# Side-chain swaps in a nanobody against O-succinylhomoserine (thiol)-lyase

The nanobody covers a face of β-strands and a neighbouring loop on O-succinylhomoserine (thiol)-lyase from the Chlorella clade. This surface mixes glycines and small nonpolar side chains with charged ones.

Target sequence, which may be one domain of the protein: MASGGDSALKKLTITVGAANGHGVHALLPSEPAVCVVEVPGAQQARGQTKPGRQDKGGTQWGDSLEFEYEGGTPRALHVEVHGQLHGGAVDDLVGAGDVDLHEVLERGTKQVVEVTLTKGGRELGAVELCIQHRAMPDKQLG

Starting nanobody: EVQLVESGGGLVQAGGSLRLSCVASGITVEDSALAWYRQPPGNERDWVATIFEDYIRYADSVKGRFTVSRDNAKNTLYLQMNSLEPEDTATYYCWDFDTNIWGQGTLVTVSS

Predicted complex (target, then binder):
Amino acid sequence: MASGGDSALKKLTITVGAANGHGVHALLPSEPAVCVVEVPGAQQARGQTKPGRQDKGGTQWGDSLEFEYEGGTPRALHVEVHGQLHGGAVDDLVGAGDVDLHEVLERGTKQVVEVTLTKGGRELGAVELCIQHRAMPDKQLG
Amino acid sequence: EVQLVESGGGLVQAGGSLRLSCVASGITVEDSALAWYRQPPGNERDWVATIFEDYIRYADSVKGRFTVSRDNAKNTLYLQMNSLEPEDTATYYCWDFDTNIWGQGTLVTVSS
């Protein structure tokens, strides 16, 4: 087990913007899309958006999901887009994709990426994520 | 409070050009992830373009004709629209990724 330093708490904020593509456009109005994000290594490693608004350009959320962790920066992020059934169940997968957080965050503490959504080897759309890494700027801990 | 105010819309003939502006307050355009959307009459909003630093993406329907840019000193996002077609007729909105705030929109009408 590695410790990233004596500043114990760090935060990764994932803002989910819009998803587009054939699989996203095919969702029924009664199945608003939700985006599920997993960040292995975070304390609560799984988060979910509220149901998004569907339009001709796809689905839009604008939701932020926060992931707290200790030690080294998580290396990966997994994202899925689902249609949400009545009663709030998440079971109609549109597609999923992964982000190499190490590669993305080398460029800075805030990045926007487009993640390709695949299902069964087929590309069905993409989702835009804004990824913000906030190492606690608590300089009094030195 | 975050506000986004679009302007520059109007009536233009097909093949013409128009530049839209989105003036921001409460956020810094330079540091923000921003997008343009448009809503054709009687239809839902469609994504047009996204910009953050050197990340820029366009909807297929506007690639090569539209260019998004910023003037950081004026805290303003622009959409340069060239080779306009009647199908580009819509109310155009800017949107802030971080705050989920929309502008009020500016109407563009492209006549044949």

All structures, and all gains, losses and neutral outcomes, are computed estimates rather than measurements. Numbering is sequential along each chain and follows no antibody scheme.

In the starting model, binder Phe52 and Tyr55 of CDR2 lie along target Lys110 to Val113, while Phe97 of CDR3 covers target Gly17, Glu128 and Cys130. Framework residues meet the target loop around Asp55 to Gln60. Each trial swaps binder residues in the current lead, the best design so far, which is initially the starting nanobody.

## Trial 1. Asp98Tyr

Binder Asp98, in CDR3, forms a salt bridge with target Lys110. With Asp98Tyr, the predicted affinity for the target falls. The variant cannot be placed reliably, but a neutral ring cannot keep the charge pair, which may account for the loss.

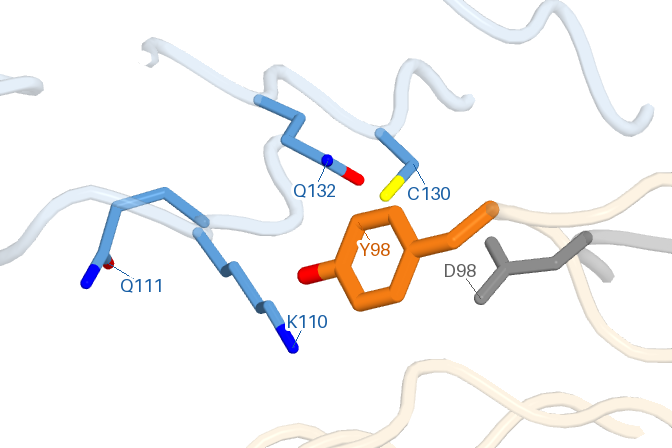
Asp98Tyr near target Lys110 and Gln132, with the old side chain in gray, the new one in orange and target residues in blue. Each close-up shows one of several predicted models, with close polar atoms joined by dashes; a bond that most other predictions lack is treated as absent in the text.

## Trial 2. Ser32Phe, Phe52Gly, Tyr55Phe and Phe97Leu

Binder Ser32, in CDR1, grazes target Lys110, and binder Phe52, Tyr55 and Phe97 rest on the strands, with Tyr55 hydrogen-bonded to target Glu128. The combined change seems to hurt predicted binding. No dependable pose emerges. Removing two interface rings and a hydroxyl is a plausible cause, though no single swap can be blamed.

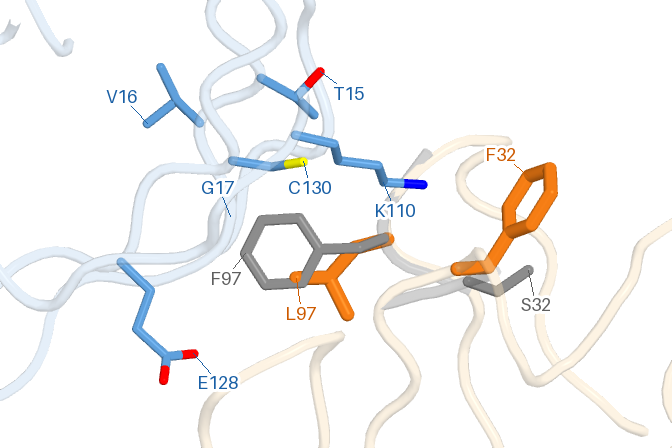
Phe97Leu and Ser32Phe, overlaid on the earlier pose, near target Gly17, Lys110 and Glu128.

## Trial 3. Arg57Trp

Binder Arg57, in CDR2, only brushes target Glu114 and Glu128. The modelled interface with Arg57Trp is likely worse than that of the current lead. Where the tryptophan would sit is uncertain. Arginine may attract the two carboxylates even without close contact, or the bulky indole may fit poorly.

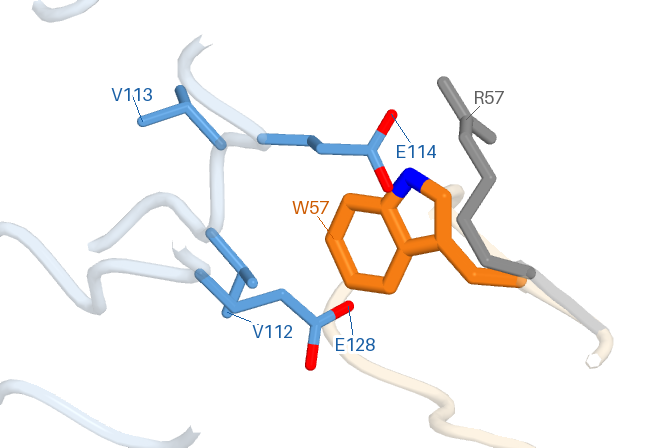
Arg57Trp, overlaid on the earlier pose, near target Glu114 and Glu128.

## Trial 4. Phe97Thr

Binder Phe97 lies against target Gly17, Glu128 and Cys130. On this prediction, Phe97Thr would make binding weaker. The model settles on no clear arrangement. Glycine leaves a strand's backbone exposed to a flat ring, and threonine is probably too short to cover it.

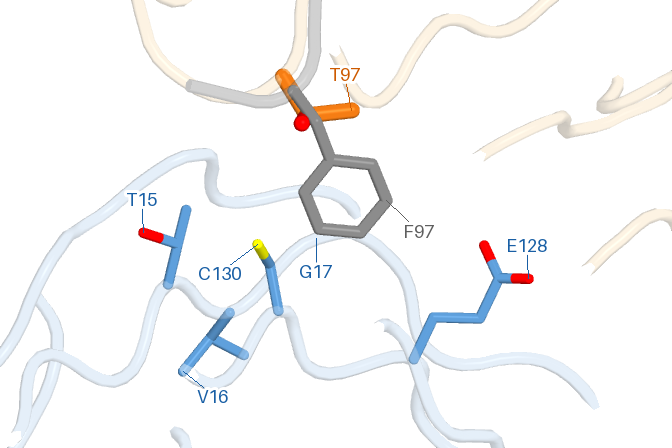
Phe97Thr, overlaid on the earlier pose, near target Gly17, Glu128 and Cys130.

## Trial 5. Tyr55Asp

Binder Tyr55 contacts target Val112 and Val113 and hydrogen-bonds to Glu128. Versus the current lead, the Tyr55Asp variant is predicted to be the weaker binder. Its contacts are unresolved, but aspartate presumably gives up nonpolar packing and brings negative charge toward an acidic patch.

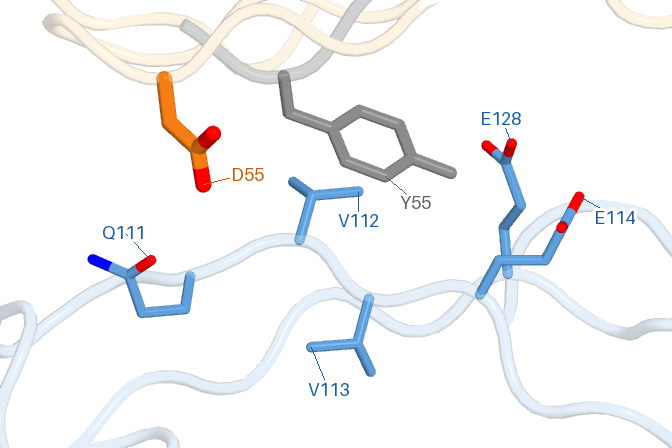
Tyr55Asp near target Val112, Val113 and Glu128.

## Trial 6. Phe52Met

Binder Phe52 rests on target Lys110, Gln111 and Val112. Phe52Met seems to diminish computed affinity, and leaves the binder's placement in doubt. Methionine is also nonpolar, so the flat, rigid shape of the ring may be what matters.

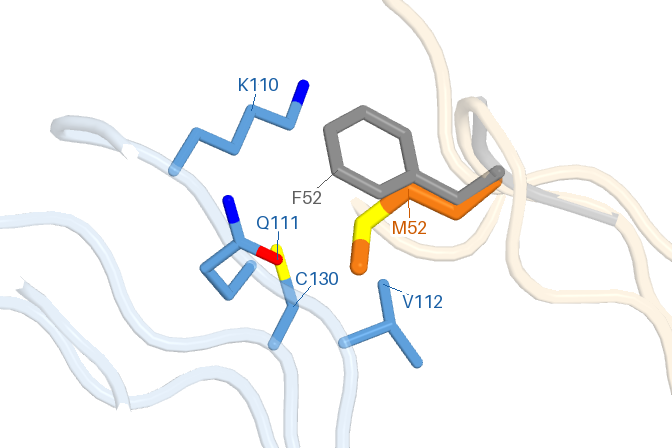
Phe52Met, overlaid on the earlier pose, near target Lys110, Gln111 and Val112.

## Trial 7. Phe52Glu

This swap puts a carboxylate in place of the same binder ring, beside target Lys110 and Val112. With Phe52Glu, the expected affinity drops. No reliable pose supports a new salt bridge, and any attraction to the lysine apparently fails to repay the lost packing.

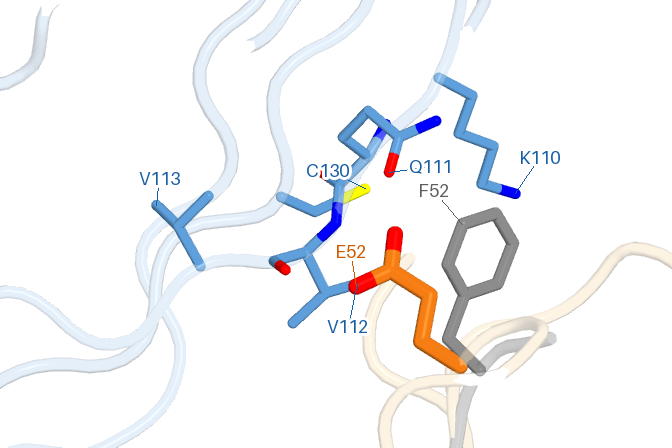
Phe52Glu, overlaid on the earlier pose, near target Lys110 to Val113.

## Trial 8. Phe52Ile

Here a branched aliphatic side chain replaces the binder ring that covers target Lys110 to Val112. The Phe52Ile change seems to hurt in the model, which yields no trustworthy complex. As with methionine, hydrophobicity alone appears insufficient.

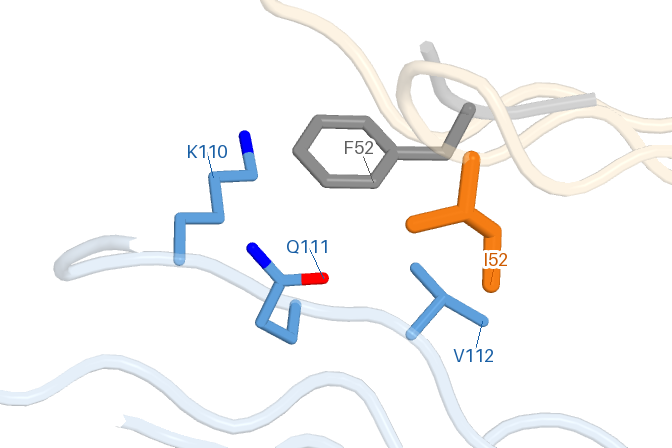
Phe52Ile, overlaid on the earlier pose, near target Lys110, Gln111 and Val112.

## Trial 9. Trp95Gln, Phe97Asn, Asp98Trp and Asn100Ile

In the binder's CDR3, Trp95 and Asn100 touch target Gly62, Phe97 covers the patch around target Gly17, and Asp98 pairs with target Lys110. The computed interface after these swaps is likely poorer than the current lead's. New contacts cannot be assigned. Lost ring packing and the lost salt bridge could both contribute.

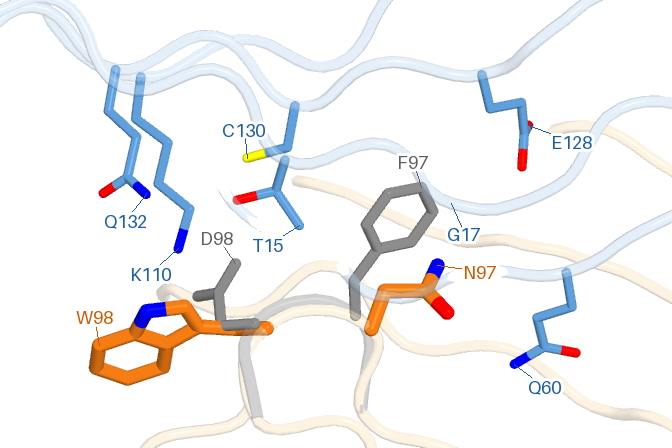
Phe97Asn and Asp98Trp, overlaid on the earlier pose, near target Gly17, Lys110 and Cys130.

## Trial 10. Ala33Pro, Glu53Arg, Phe97Tyr and Asn100Gly

Binder Ala33 (CDR1) skims target Lys110 and Val112, and binder Glu53 (CDR2) skims target Lys110 and Gln111. Binder Phe97 covers target Gly17, Glu128 and Cys130, while binder Asn100 meets target Gly62. On this prediction, the swaps together would make binding much stronger, and the variant becomes the current lead.

Tyr97 keeps the ring's contacts, reaches target Thr15 and hydrogen-bonds to target Glu128. Pro33 settles against target Lys110 and Val112, Arg53 stays peripheral, and Gly100 has no lasting contact. Elsewhere, binder Glu44, Trp47 and Tyr55 gain packing against target Arg53, Ala18 and Glu128, respectively. The added hydrogen bond and the snug, rigid proline are plausible contributors, but this trial cannot separate the swaps.

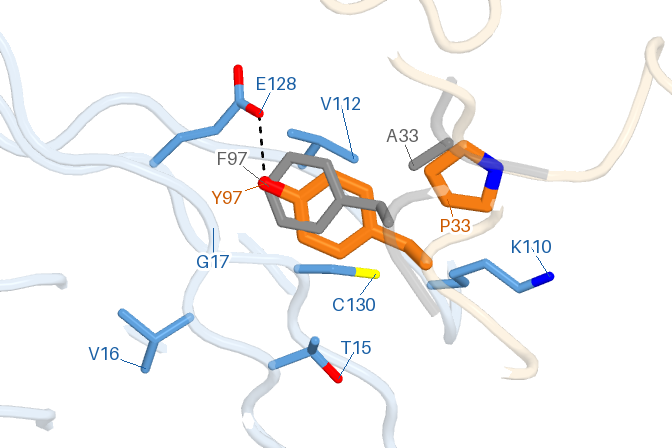
Phe97Tyr and Ala33Pro near target Thr15, Lys110, Val112 and Glu128.

## Trial 11. Tyr97Phe

This swap removes only the hydroxyl of binder Tyr97, which hydrogen-bonds to target Glu128 and touches Thr15, Gly17 and Cys130. Versus the current lead, the Tyr97Phe variant is expected to bind more weakly.

The ring still meets target Gly17 and Glu128, but loses the hydrogen bond and its other partners. Contacts shift elsewhere too: binder Trp47 leaves target Ala18, for example, while binder Trp102 meets target Gln60. The hydroxyl therefore appears to supply part of the preceding gain, and Tyr97 is kept.

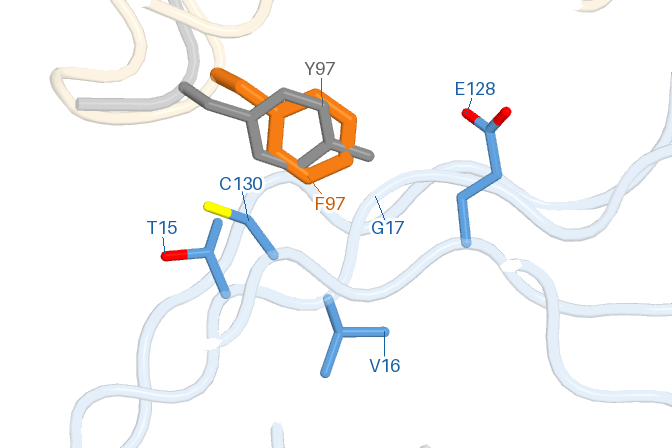
Tyr97Phe near target Thr15, Gly17, Glu128 and Cys130.

## Trial 12. Gly100Leu

Binder Gly100, in CDR3, makes no persistent contact with the target. Gly100Leu seems to enhance predicted affinity and is carried into the current lead.

Leucine only grazes target Thr15, Gly62 and Ser64. Binder Glu44 gains contact with target Asp55, while binder Arg57 loses a salt bridge to target Glu114. These contacts do not clearly explain the gain, although replacing glycine might steady the loop.

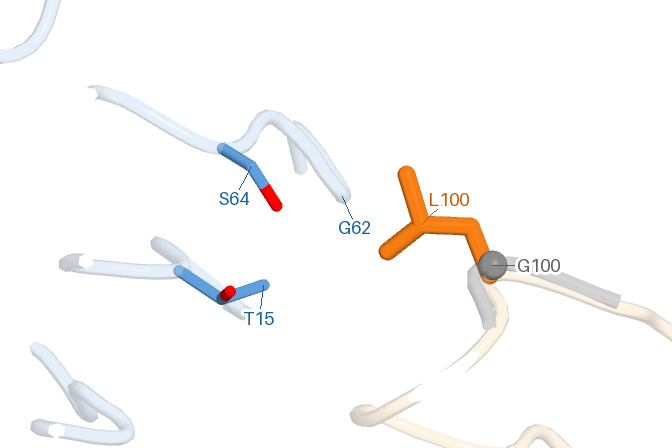
Gly100Leu near target Thr15, Gly62 and Ser64.

## Trial 13. Tyr55Val, Arg57Asn, Trp95Tyr and Leu100Glu

Binder Tyr55 spans target Val112, Val113 and Glu128, and binder Trp95 rests on target Gly62. Binder Arg57 and Leu100 make only glancing contacts. With these swaps, the computed affinity falls sharply, and no convincing pose remains. Valine cannot reproduce the tyrosine's hydrogen bond to Glu128, but the other swaps may share responsibility.

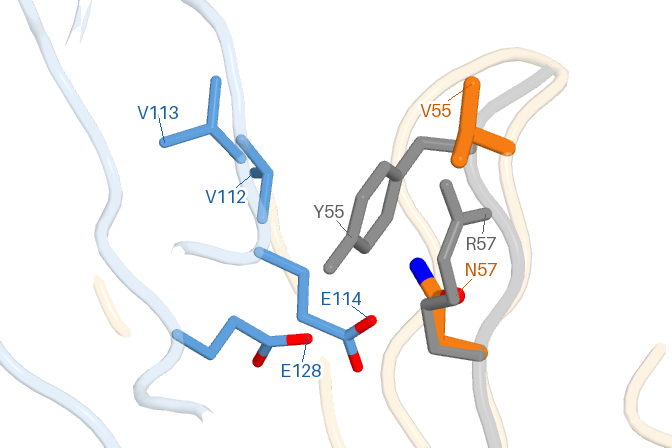
Tyr55Val and Arg57Asn, overlaid on the earlier pose, near target Val112, Glu114 and Glu128.

## Trial 14. Tyr97Asn

Binder Tyr97 covers target Thr15, Gly17 and Cys130 while hydrogen-bonding to Glu128. The Tyr97Asn change seems to hurt modelled binding badly, leaving the docking uncertain. Asparagine can donate a hydrogen bond, but probably lacks the reach and broad face needed here.

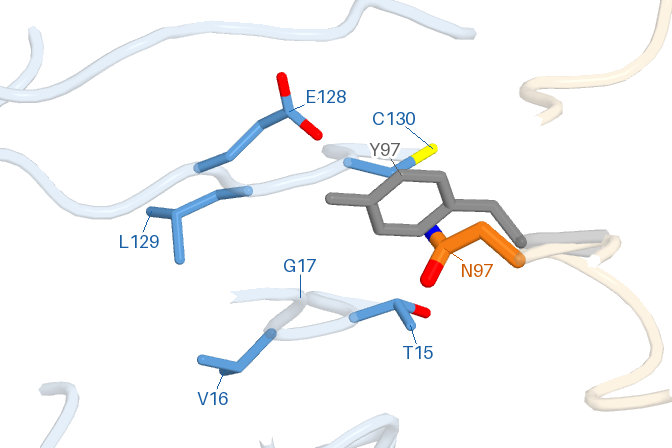
Tyr97Asn, overlaid on the earlier pose, near target Thr15, Gly17, Glu128 and Cys130.

## Trial 15. Phe52Tyr

In the current lead, binder Phe52 lies against target Lys110 and Val112. The predicted interface with Phe52Tyr is likely about as good, and Phe52 is retained. Tyrosine touches the same residues, which suggests that the ring does the work and the hydroxyl is merely tolerated.

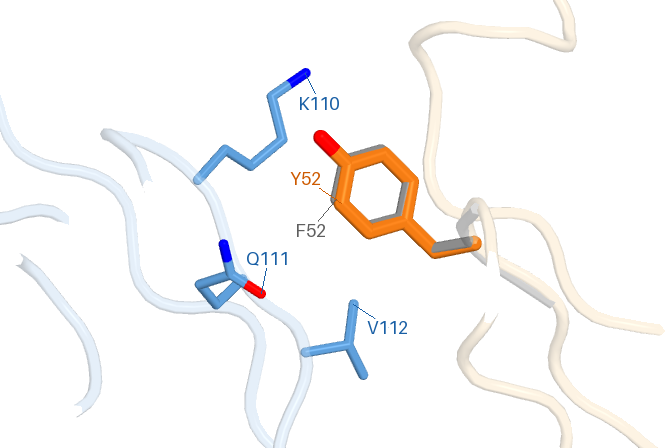
Phe52Tyr near target Lys110, Gln111 and Val112.

## Trial 16. Tyr55Phe, Arg57Glu, Tyr97Lys and Asp98Pro

Binder Tyr55 and Tyr97 both hydrogen-bond to target Glu128, binder Arg57 lies near that glutamate, and binder Asp98 pairs with target Lys110. On this prediction, the swaps would make binding far weaker. The variant has no well-defined pose. Losing both hydroxyls and the salt bridge while adding an acid near Glu128 could explain this, though the individual costs are unknown.

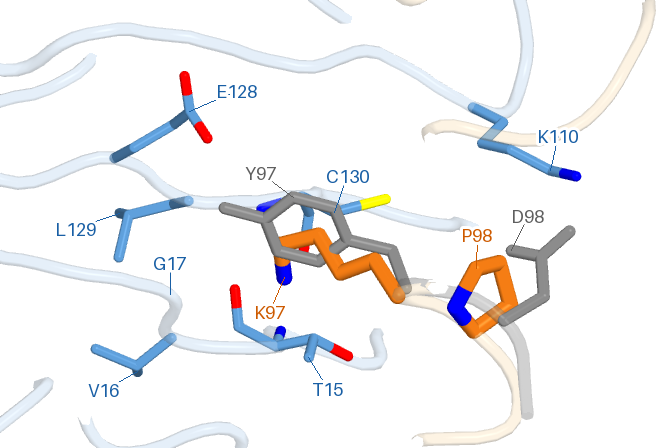
Tyr97Lys and Asp98Pro, overlaid on the earlier pose, near target Gly17, Lys110 and Glu128.

## Trial 17. Tyr55Glu

Binder Tyr55 lies across target Val112 and Val113 and hydrogen-bonds to Glu128. Versus the current lead, the Tyr55Glu variant is predicted to be a far weaker binder. Glu55 holds no stable contact, although binder Phe52 regains target Gln111. As with aspartate, lost packing and repulsion from Glu128 are the likely causes.

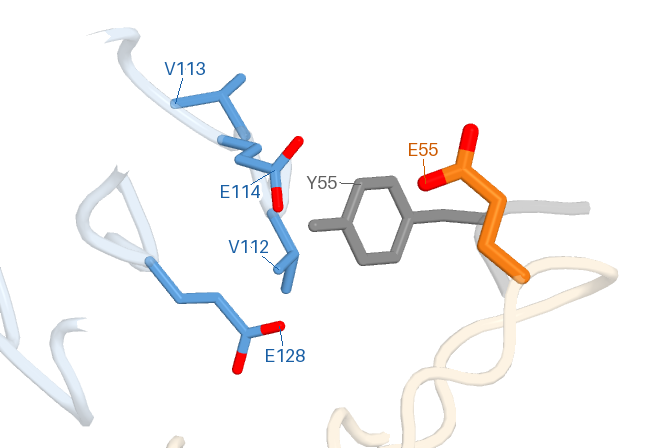
Tyr55Glu near target Val112, Val113, Glu114 and Glu128.

## The resulting design

The best design comes from trial 12 and is predicted to bind far better than the start, with a confidently modelled interface. It carries Ala33Pro, Glu53Arg, Phe97Tyr and Asn100Leu.

Final nanobody: EVQLVESGGGLVQAGGSLRLSCVASGITVEDSPLAWYRQPPGNERDWVATIFRDYIRYADSVKGRFTVSRDNAKNTLYLQMNSLEPEDTATYYCWDYDTLIWGQGTLVTVSS

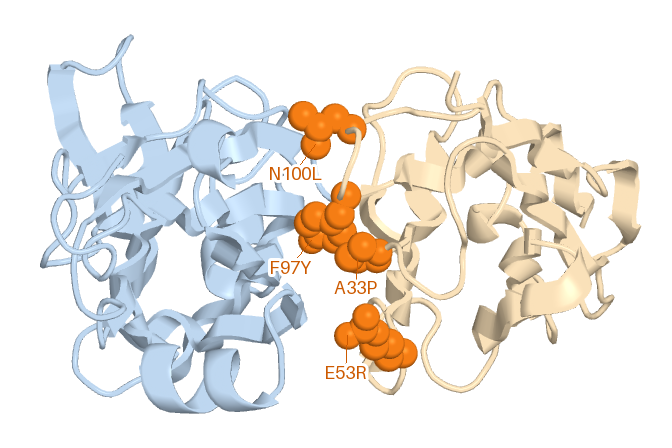
The final complex, with the target in pale blue, the binder in pale orange and side chains that differ from the start as orange spheres.

## What the target wants from a binder

The predictions favor aromatic rings laid across the strands, with hydroxyls gathered around target Glu128, which hydrogen-bonds to binder Thr50, Tyr55 and Tyr97. At binder position 97, tyrosine is preferred to phenylalanine, whereas either ring serves at position 52.

They also favor surrounding target Lys110 with a salt bridge from binder Asp98, a backbone hydrogen bond from Asp31, and packing from Phe52 and Pro33, although the proline was never tested alone. At the binder's periphery, arginine is preferred to tryptophan at 57 and leucine to glycine at 100. Binder Trp95 and framework residues Tyr37, Glu44, Asp46 and Trp47 extend the modelled interface, with unknown individual importance.

The predictions argue against nonaromatic side chains at binder position 52, acidic ones at 55, small polar ones at 97, and trading the carboxylate at 98 for a ring.